# A nanobody against a DUF4258 domain-containing protein

The site on this Exiguobacterium protein posed a mixed chemical problem. Its helices, strands and loops offered nonpolar surface beside histidine and asparagine, so a binder had to cover the former without stranding the polar groups.

Target sequence: MKQSTIINRRKSALKRRISLINLTNDINFKRCIATNHAIVRFIERINPQACRITADHAIQHAFKNAEYVGRHVNEAGEPSRVYRNGALIMRLALHENVVITVFAK

Starting nanobody: QVQLQESGGGLVQPGGSLRLSCAASGFTSGPFAMGWFRQAPGKEREFVAASARYLGKTNYADSVKGRFTISTDNAKNTVYLQMNSLNSGDTAVYYCAASTNFFVELDDEEKYKYWGQGTQVTVSS

The two are predicted to dock like this:
């Protein structure tokens, strides 16, 4: 077995372990993934001076302390989950902790 | 259990300086906003300064602008208040306050759910 094959097997195993840890963290610590659209909306609606990394961290931070509000169905009949952290509203995909958009009330 | 621990209060002469610190513990991801309020004897508690993560924003009461500087160490969940050019009107109990909830009006006392016990600052000759 070539040494490059052994190294590639080790990298693959590490990648699987990192993916499993991230999934466990999402379930246990109320983690989310922010879409590009959500990041753009945060910058447009909340903090126009934020960079994308700052916007992503803000959405992650807000979701960890957010409360479930209910479901929202758009004009096309597509459902989403709604979470709130104070004035910040986050809409999520139905089956994944993926933040689709954000806005302030 | 959430705790805010203030330090740095004391007695100082007019024109002097003090630095207050407030360390927050027990928050899962740290507070969203931290700030300082103060209450002089016989007066209502008033806003002094606050900083919020991710808003790129600090806010100061008009009476302290240019003299006080708020700063944060987010890795330690700690907020500082550098108070310069102190005068007798700055004598008060200073309270650290924190919130995990997002809000924009940083001087809104009702948005801060967590409070320290206060630290006395006395400016006298």
């Amino acid at each position: 077995m070539k040494q490059s094959t052994i190294i590639n097997r080790r990298k693959s195993a590490l990648k699987r372990r990192i993916s499993l840890i991230n999934l466990t963290n999402d379930i246990n610590f109320k983690r989310c993934i922010a879409t590009n659209h959500a990041i753009v909306r945060f910058i447009e609606r909340i903090n126009p001076q934020a960079c994308r990394i700052t916007a992503d961290h803000a959405i992650q931070h807000a979701f960890k302390n957010a409360e479930y509000v209910g479901r929202h169905v758009n004009e096309a009949g597509e459902p989403s989950r709604v979470y709130r952290n104070g004035a910040l509203i986050m809409r999520l995909a139905l089956h994944e902790n993926v933040v689709i958009t954000v806005f302030a009330k | 259990q959430v705790q805010l621990q203030e330090s740095g209060g004391g007695l100082v002469q007019p024109g002097g300086s003090l630095r207050l610190s407030c360390a927050a513990s027990g928050f899962t991801s740290g507070p969203f906003a931290m700030g300082w309020f103060r209450q002089a004897p016989g007066k209502e508690r008033e806003f002094v300064a606050a900083s919020a993560r991710y808003l790129g924003k600090t806010n100061y009461a008009d009476s302290v602008k240019g003299r006080f500087t708020i700063s944060t160490d987010n890795a330690k969940n700690t907020v500082y208040l550098q108070m310069n050019s102190l005068n007798s009107g700055d004598t008060a109990v200073y309270y650290c306050a924190a919130s995990t909830n997002f809000f924009v009006e940083l001087d809104d006392e009702e948005k801060y759910k967590y409070w320290g016990q206060g630290t006395q600052v006395t400016v006298s000759s």

All structures and binding effects here were a model's predictions, plausible perhaps, but never measured. Numbering is sequential along each chain and follows no antibody convention.

At the start, binder S29 and G30 in CDR1 met target H61. Binder Y54 in CDR2 lay against target H57, A58 and H61, hydrogen bonding to H61 and, through its backbone, to N47. In CDR3, binder T100, N101 and F102 engaged target residues N85 to L88. Each trial altered the template, meaning the best binder so far.

## Trial 1: Y to F at position 54, L to K at position 55

When these substitutions entered the template, predicted binding declined sharply. They removed the hydroxyl of binder Y54 and put a charge where L55 had grazed target I46 and N47. The variant could not be placed reliably, and either loss of fit could have mattered.

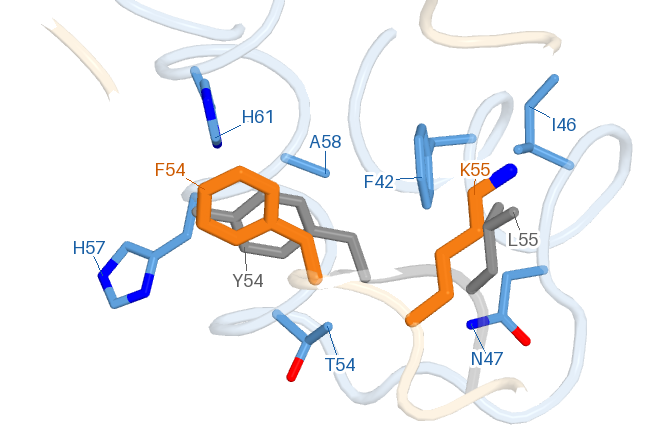
Y to F at position 54 and L to K at position 55, overlaid on the earlier pose near target I46, N47 and H61, with old side chains gray, new ones orange and target residues blue. In every panel, a dashed line is a polar contact in that particular model; only those that persist from model to model count as bonds in the text.

## Trial 2: G to L at position 30, Y to L at position 54, N to L at position 101

Taken together, these substitutions appeared to disfavor modelled binding strongly. Binder G30 and Y54 had hydrogen bonded to target H61, while N101 had rested against target G86. With all three loops altered and no dependable complex, the cause remained unresolved.

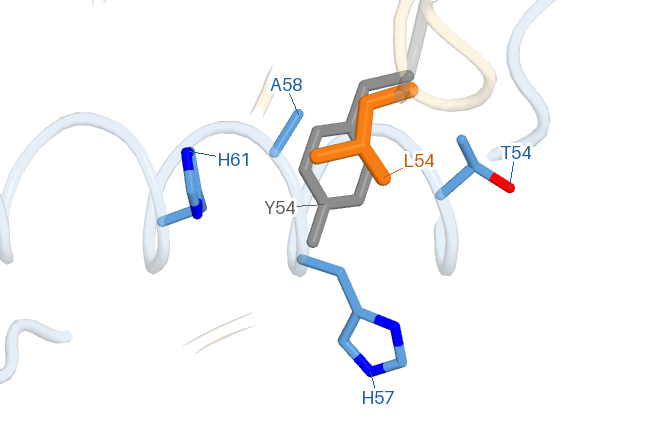
Y to L at position 54, beside target H57, A58 and H61.

## Trial 3: S to D at position 29

The S to D change seemed to do nothing for predicted binding and was not kept. Binder D29 retained contact with target H61 and added a salt bridge to K64. The cost of desolvating the charges may have cancelled their attraction.

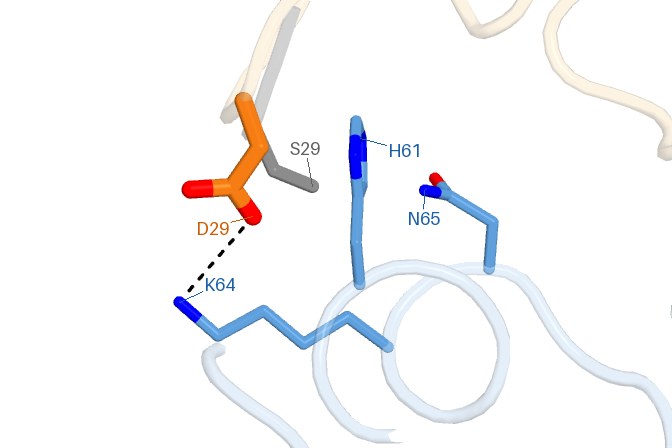
S to D at position 29, beside target H61, K64 and N65.

## Trial 4: R to Y at position 53, L to P at position 55, F to W at position 102

Carrying these substitutions, the binder was predicted to attach far less firmly, with no clear orientation. Its F102 had fitted against target N85 and L88, where tryptophan may have been too bulky. Changing both neighbours of binder Y54 could also have distorted CDR2.

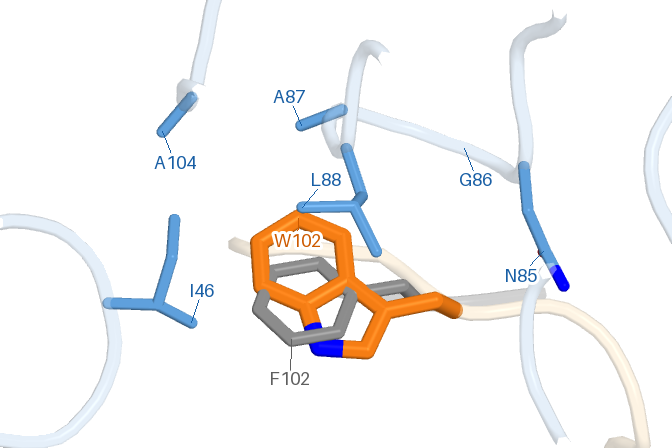
F to W at position 102, beside target I46, N85 and L88.

## Trial 5: S to D at position 29, F to Q at position 102

This pair was expected to lower affinity greatly, and its placement was uncertain. Since binder D29 alone had been neutral, suspicion fell on glutamine, a polar replacement for the ring that had covered target L88.

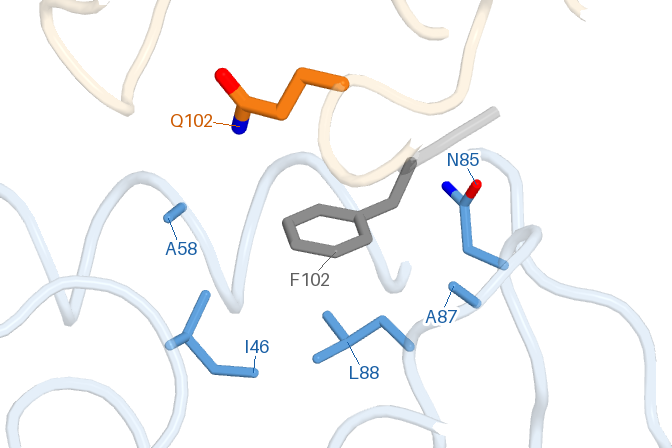
F to Q at position 102, overlaid on the earlier pose near target I46, N85 and L88.

## Trial 6: F to L at position 32, A to G at position 52, N to G at position 101

With these substitutions, predicted affinity increased, and the variant became the template. Binder L32 settled against target H61, which F32 had only brushed. Position 52 made no lasting contact before or after, and G101 traded packing against target G86 for a light touch on N85. A better-fitting leucine or freer glycine backbones might have contributed, but none was isolated.

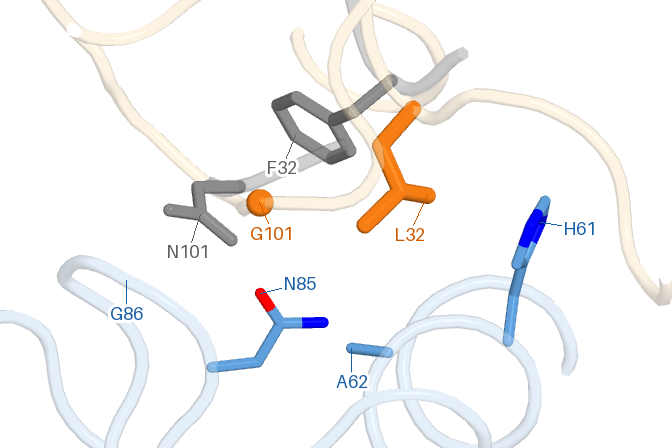
F to L at position 32 and N to G at position 101, beside target H61, A62, N85 and G86.

## Trial 7: V to L at position 104

When leucine replaced valine, predicted binding improved, and the substitution was kept. Binder V104 had lacked a steady contact, whereas L104 just reached target A104. The extra nonpolar reach may have helped, although so faint a contact explained little.

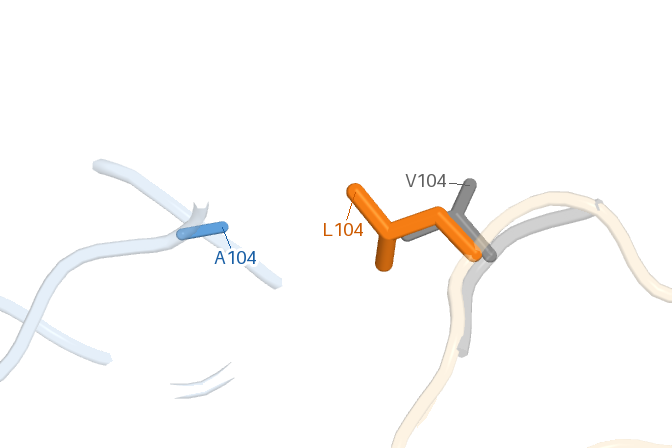
V to L at position 104, beside target A104.

## Trial 8: P to R at position 31, Y to F at position 54, G to P at position 56

As a group, these substitutions appeared strongly unfavorable to computed binding. Binder P31 and G56 had skimmed target H61 and N47, respectively. Removing one proline and adding another may have reshaped the loops while position 54 lost its hydroxyl, but no trustworthy structure emerged to check this.

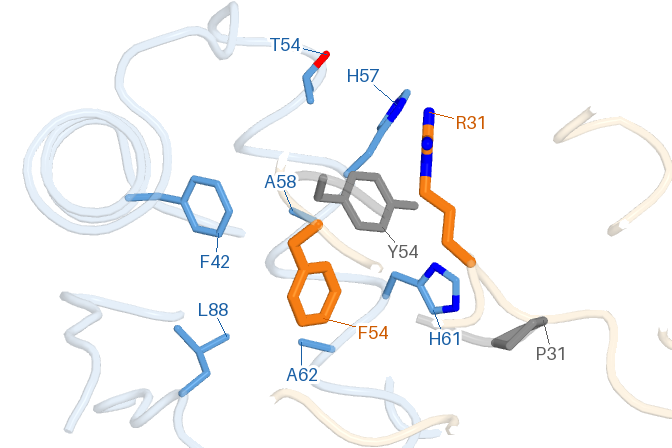
Y to F at position 54 and P to R at position 31, overlaid on the earlier pose near target H57, H61 and A62.

## Trial 9: D to P at position 108, E to R at position 109

These changes seemed to help predicted binding, and both joined the template. Neither position contacted the target steadily, before or after, yet binder F103 now lay against target G86. An indirect effect through the shape or charge of CDR3 was plausible.

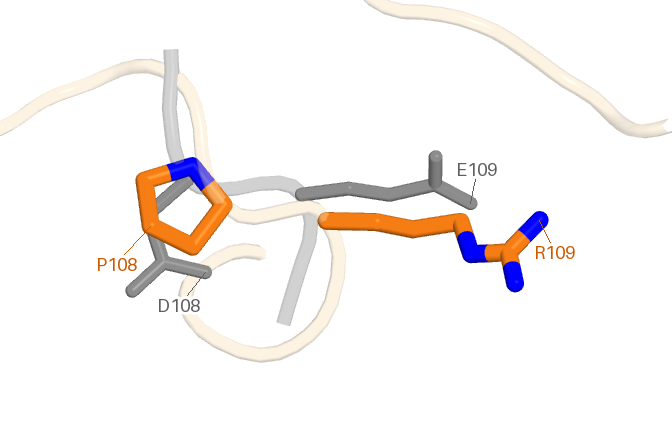
D to P at position 108 and E to R at position 109, with no target residue near enough to draw.

## Trial 10: Y to K at position 54, L to W at position 55, F to V at position 102

So substituted, the binder was expected to hold far less firmly, and its position became doubtful. Template F102 by then nestled among target F42, I46, N85 and L88. Valine probably could not fill that space, nor lysine reproduce the fit of binder Y54 against the helix.

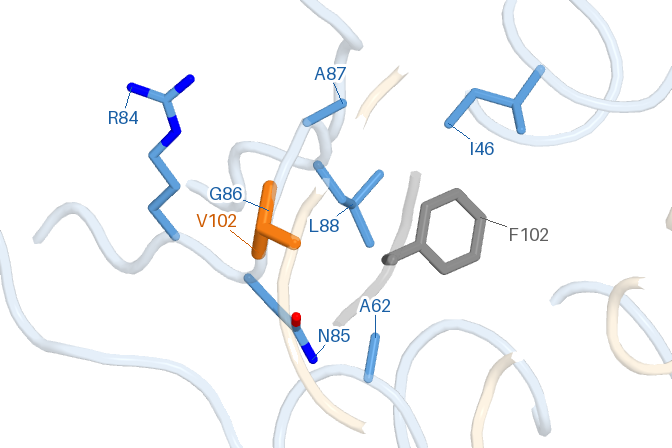
F to V at position 102, overlaid on the earlier pose near target I46, N85 and L88.

## Trial 11: L to F at position 32, R to V at position 53

These substitutions were expected to reduce affinity severely. Binder L32 had pressed against target H61 and A62, and R53 against H61. Restoring the larger ring or replacing the long arginine may have spoiled that arrangement, though the new contacts could not be established.

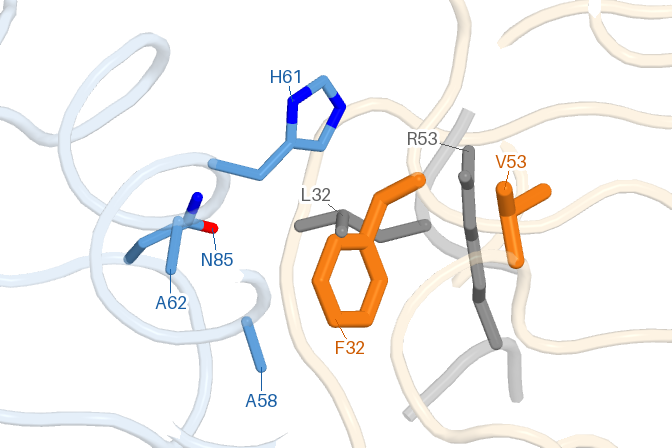
L to F at position 32 and R to V at position 53, beside target A58, H61 and A62.

## Trial 12: Y to M at position 54, L to I at position 104

With this pair, computed affinity fell steeply, leaving no convincing complex. Methionine lacked the ring and hydroxyl that binder Y54 had presented to target H61. The effect of isoleucine, where binder L104 had grazed target I46, A87 and A104, could not be separated.

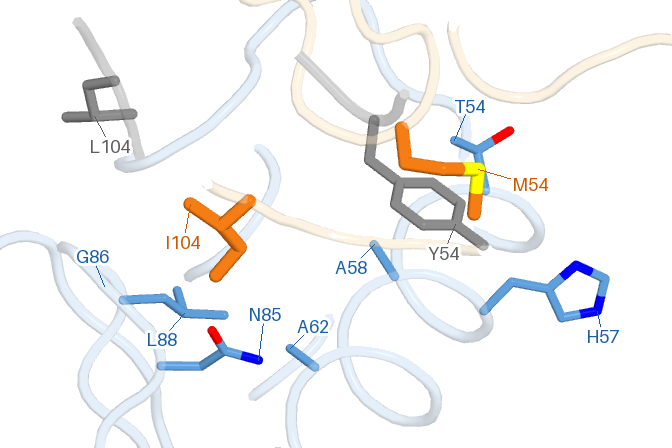
Y to M at position 54 and L to I at position 104, with target H57, A58, N85 and L88.

## Trial 13: L to F at position 32, G to N at position 101, F to I at position 102

When these substitutions were introduced, modelled binding declined drastically, and no reliable orientation remained. Two restored starting residues, while the third removed the binder's ring from beside target F42, I46 and L88. Hydrophobicity alone may have been insufficient there, but the reversions clouded that inference.

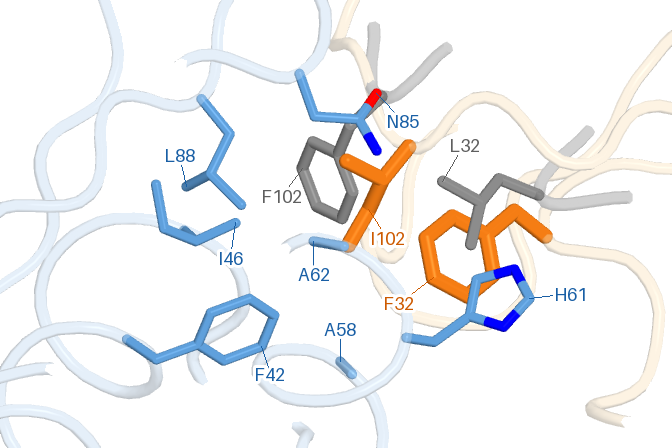
F to I at position 102 and L to F at position 32, beside target F42, I46, H61 and L88.

## Trial 14: Y to F at position 54

Taken on its own, Y to F appeared to disfavor predicted binding strongly. Binder F54 kept its packing against target H57, A58 and H61 and its backbone bond to N47. However, its hydrogen bond to H61 vanished, as did that from binder G30. The tyrosine hydroxyl therefore probably helped organize both loops around the histidine.

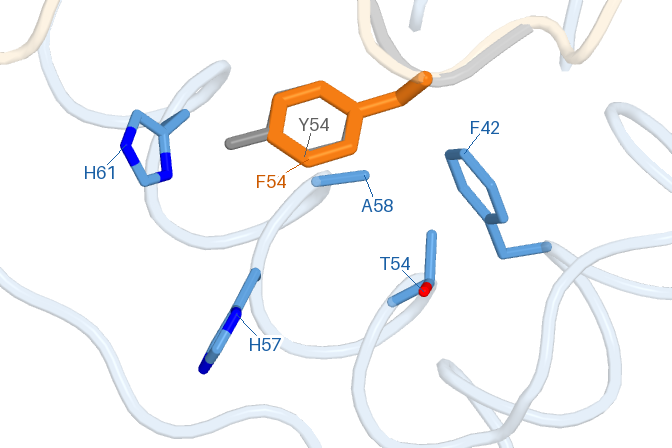
Y to F at position 54, beside target H57, A58 and H61.

## Trial 15: L to G at position 104

The L to G change seemed to hurt predicted binding greatly. Light contacts with target I46, A87 and A104 disappeared, and binder L32 lost its packing against target A62. Since leucine had also outperformed valine, its bulk may have braced CDR3 and steadied the wider interface.

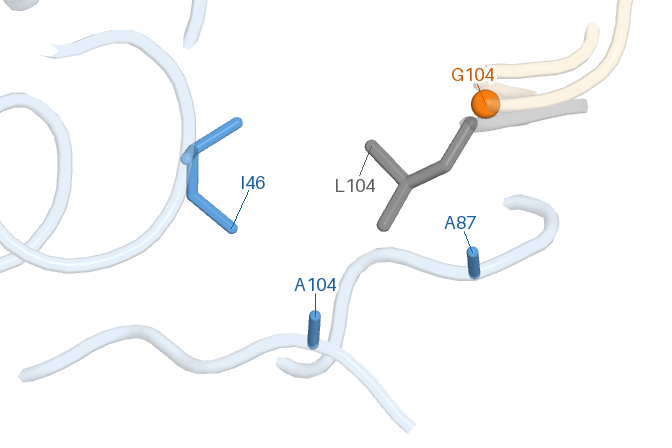
L to G at position 104, beside target I46, A87 and A104.

## Trial 16: S to T at position 29, R to T at position 53, Y to P at position 54

Carrying these substitutions, the binder was predicted to attach much less firmly. Its S29, R53 and Y54 had all engaged target H61. Proline removed the ring and hydroxyl and constrained the backbone, a likely burden, although the variant's geometry was too uncertain to apportion blame.

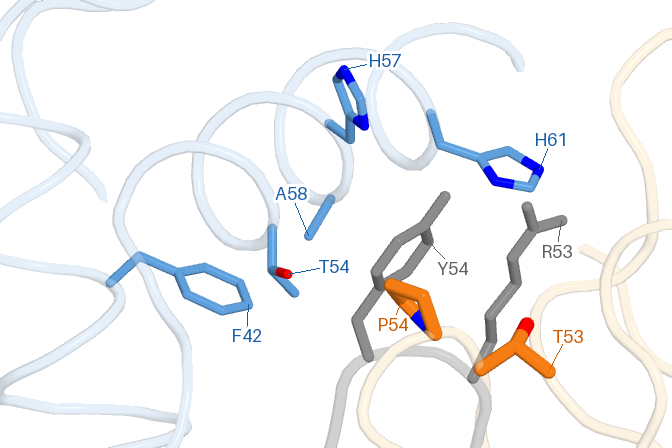
Y to P at position 54 and R to T at position 53, overlaid on the earlier pose near target H57, A58 and H61.

## What the target favored

The best design was the template from trial 9, carrying L32, G52, G101, L104, P108 and R109. It was predicted to bind far better than the start, with moderate confidence in its interface.

Final nanobody: QVQLQESGGGLVQPGGSLRLSCAASGFTSGPLAMGWFRQAPGKEREFVAASGRYLGKTNYADSVKGRFTISTDNAKNTVYLQMNSLNSGDTAVYYCAASTGFFLELDPREKYKYWGQGTQVTVSS

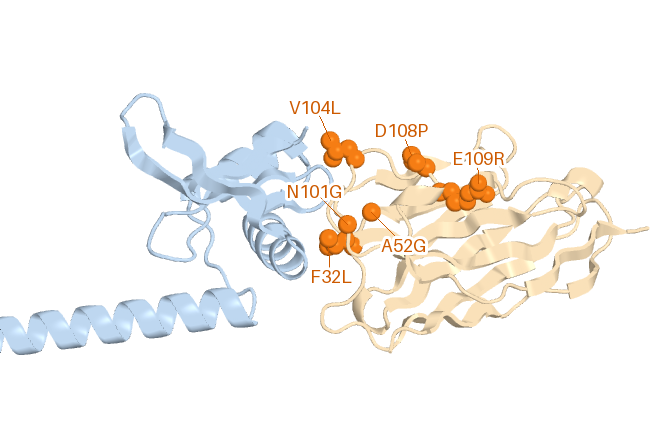
The final complex, with the target pale blue, the binder pale orange and side chains differing from the start as orange spheres.

The predictions favored two aromatic anchors on the binder. Position 54 called for tyrosine, with its ring against the target helix and its hydroxyl available to H61, a residue also met by binder S29, G30, L32 and R53. Position 102 suited phenylalanine, set among target F42, I46 and L88 with backbone bonds to N85 and A87, although its replacements were never tested alone. Binder T100 and F103 extended that patch.

Around these anchors, the predictions favored leucine at position 104 and, as groups, L32 with G52 and G101, and P108 with R109. They offered no reward for a salt bridge from position 29, and weighed against replacing either anchor, changing L32 and R53 together, or stripping the side chain from position 104.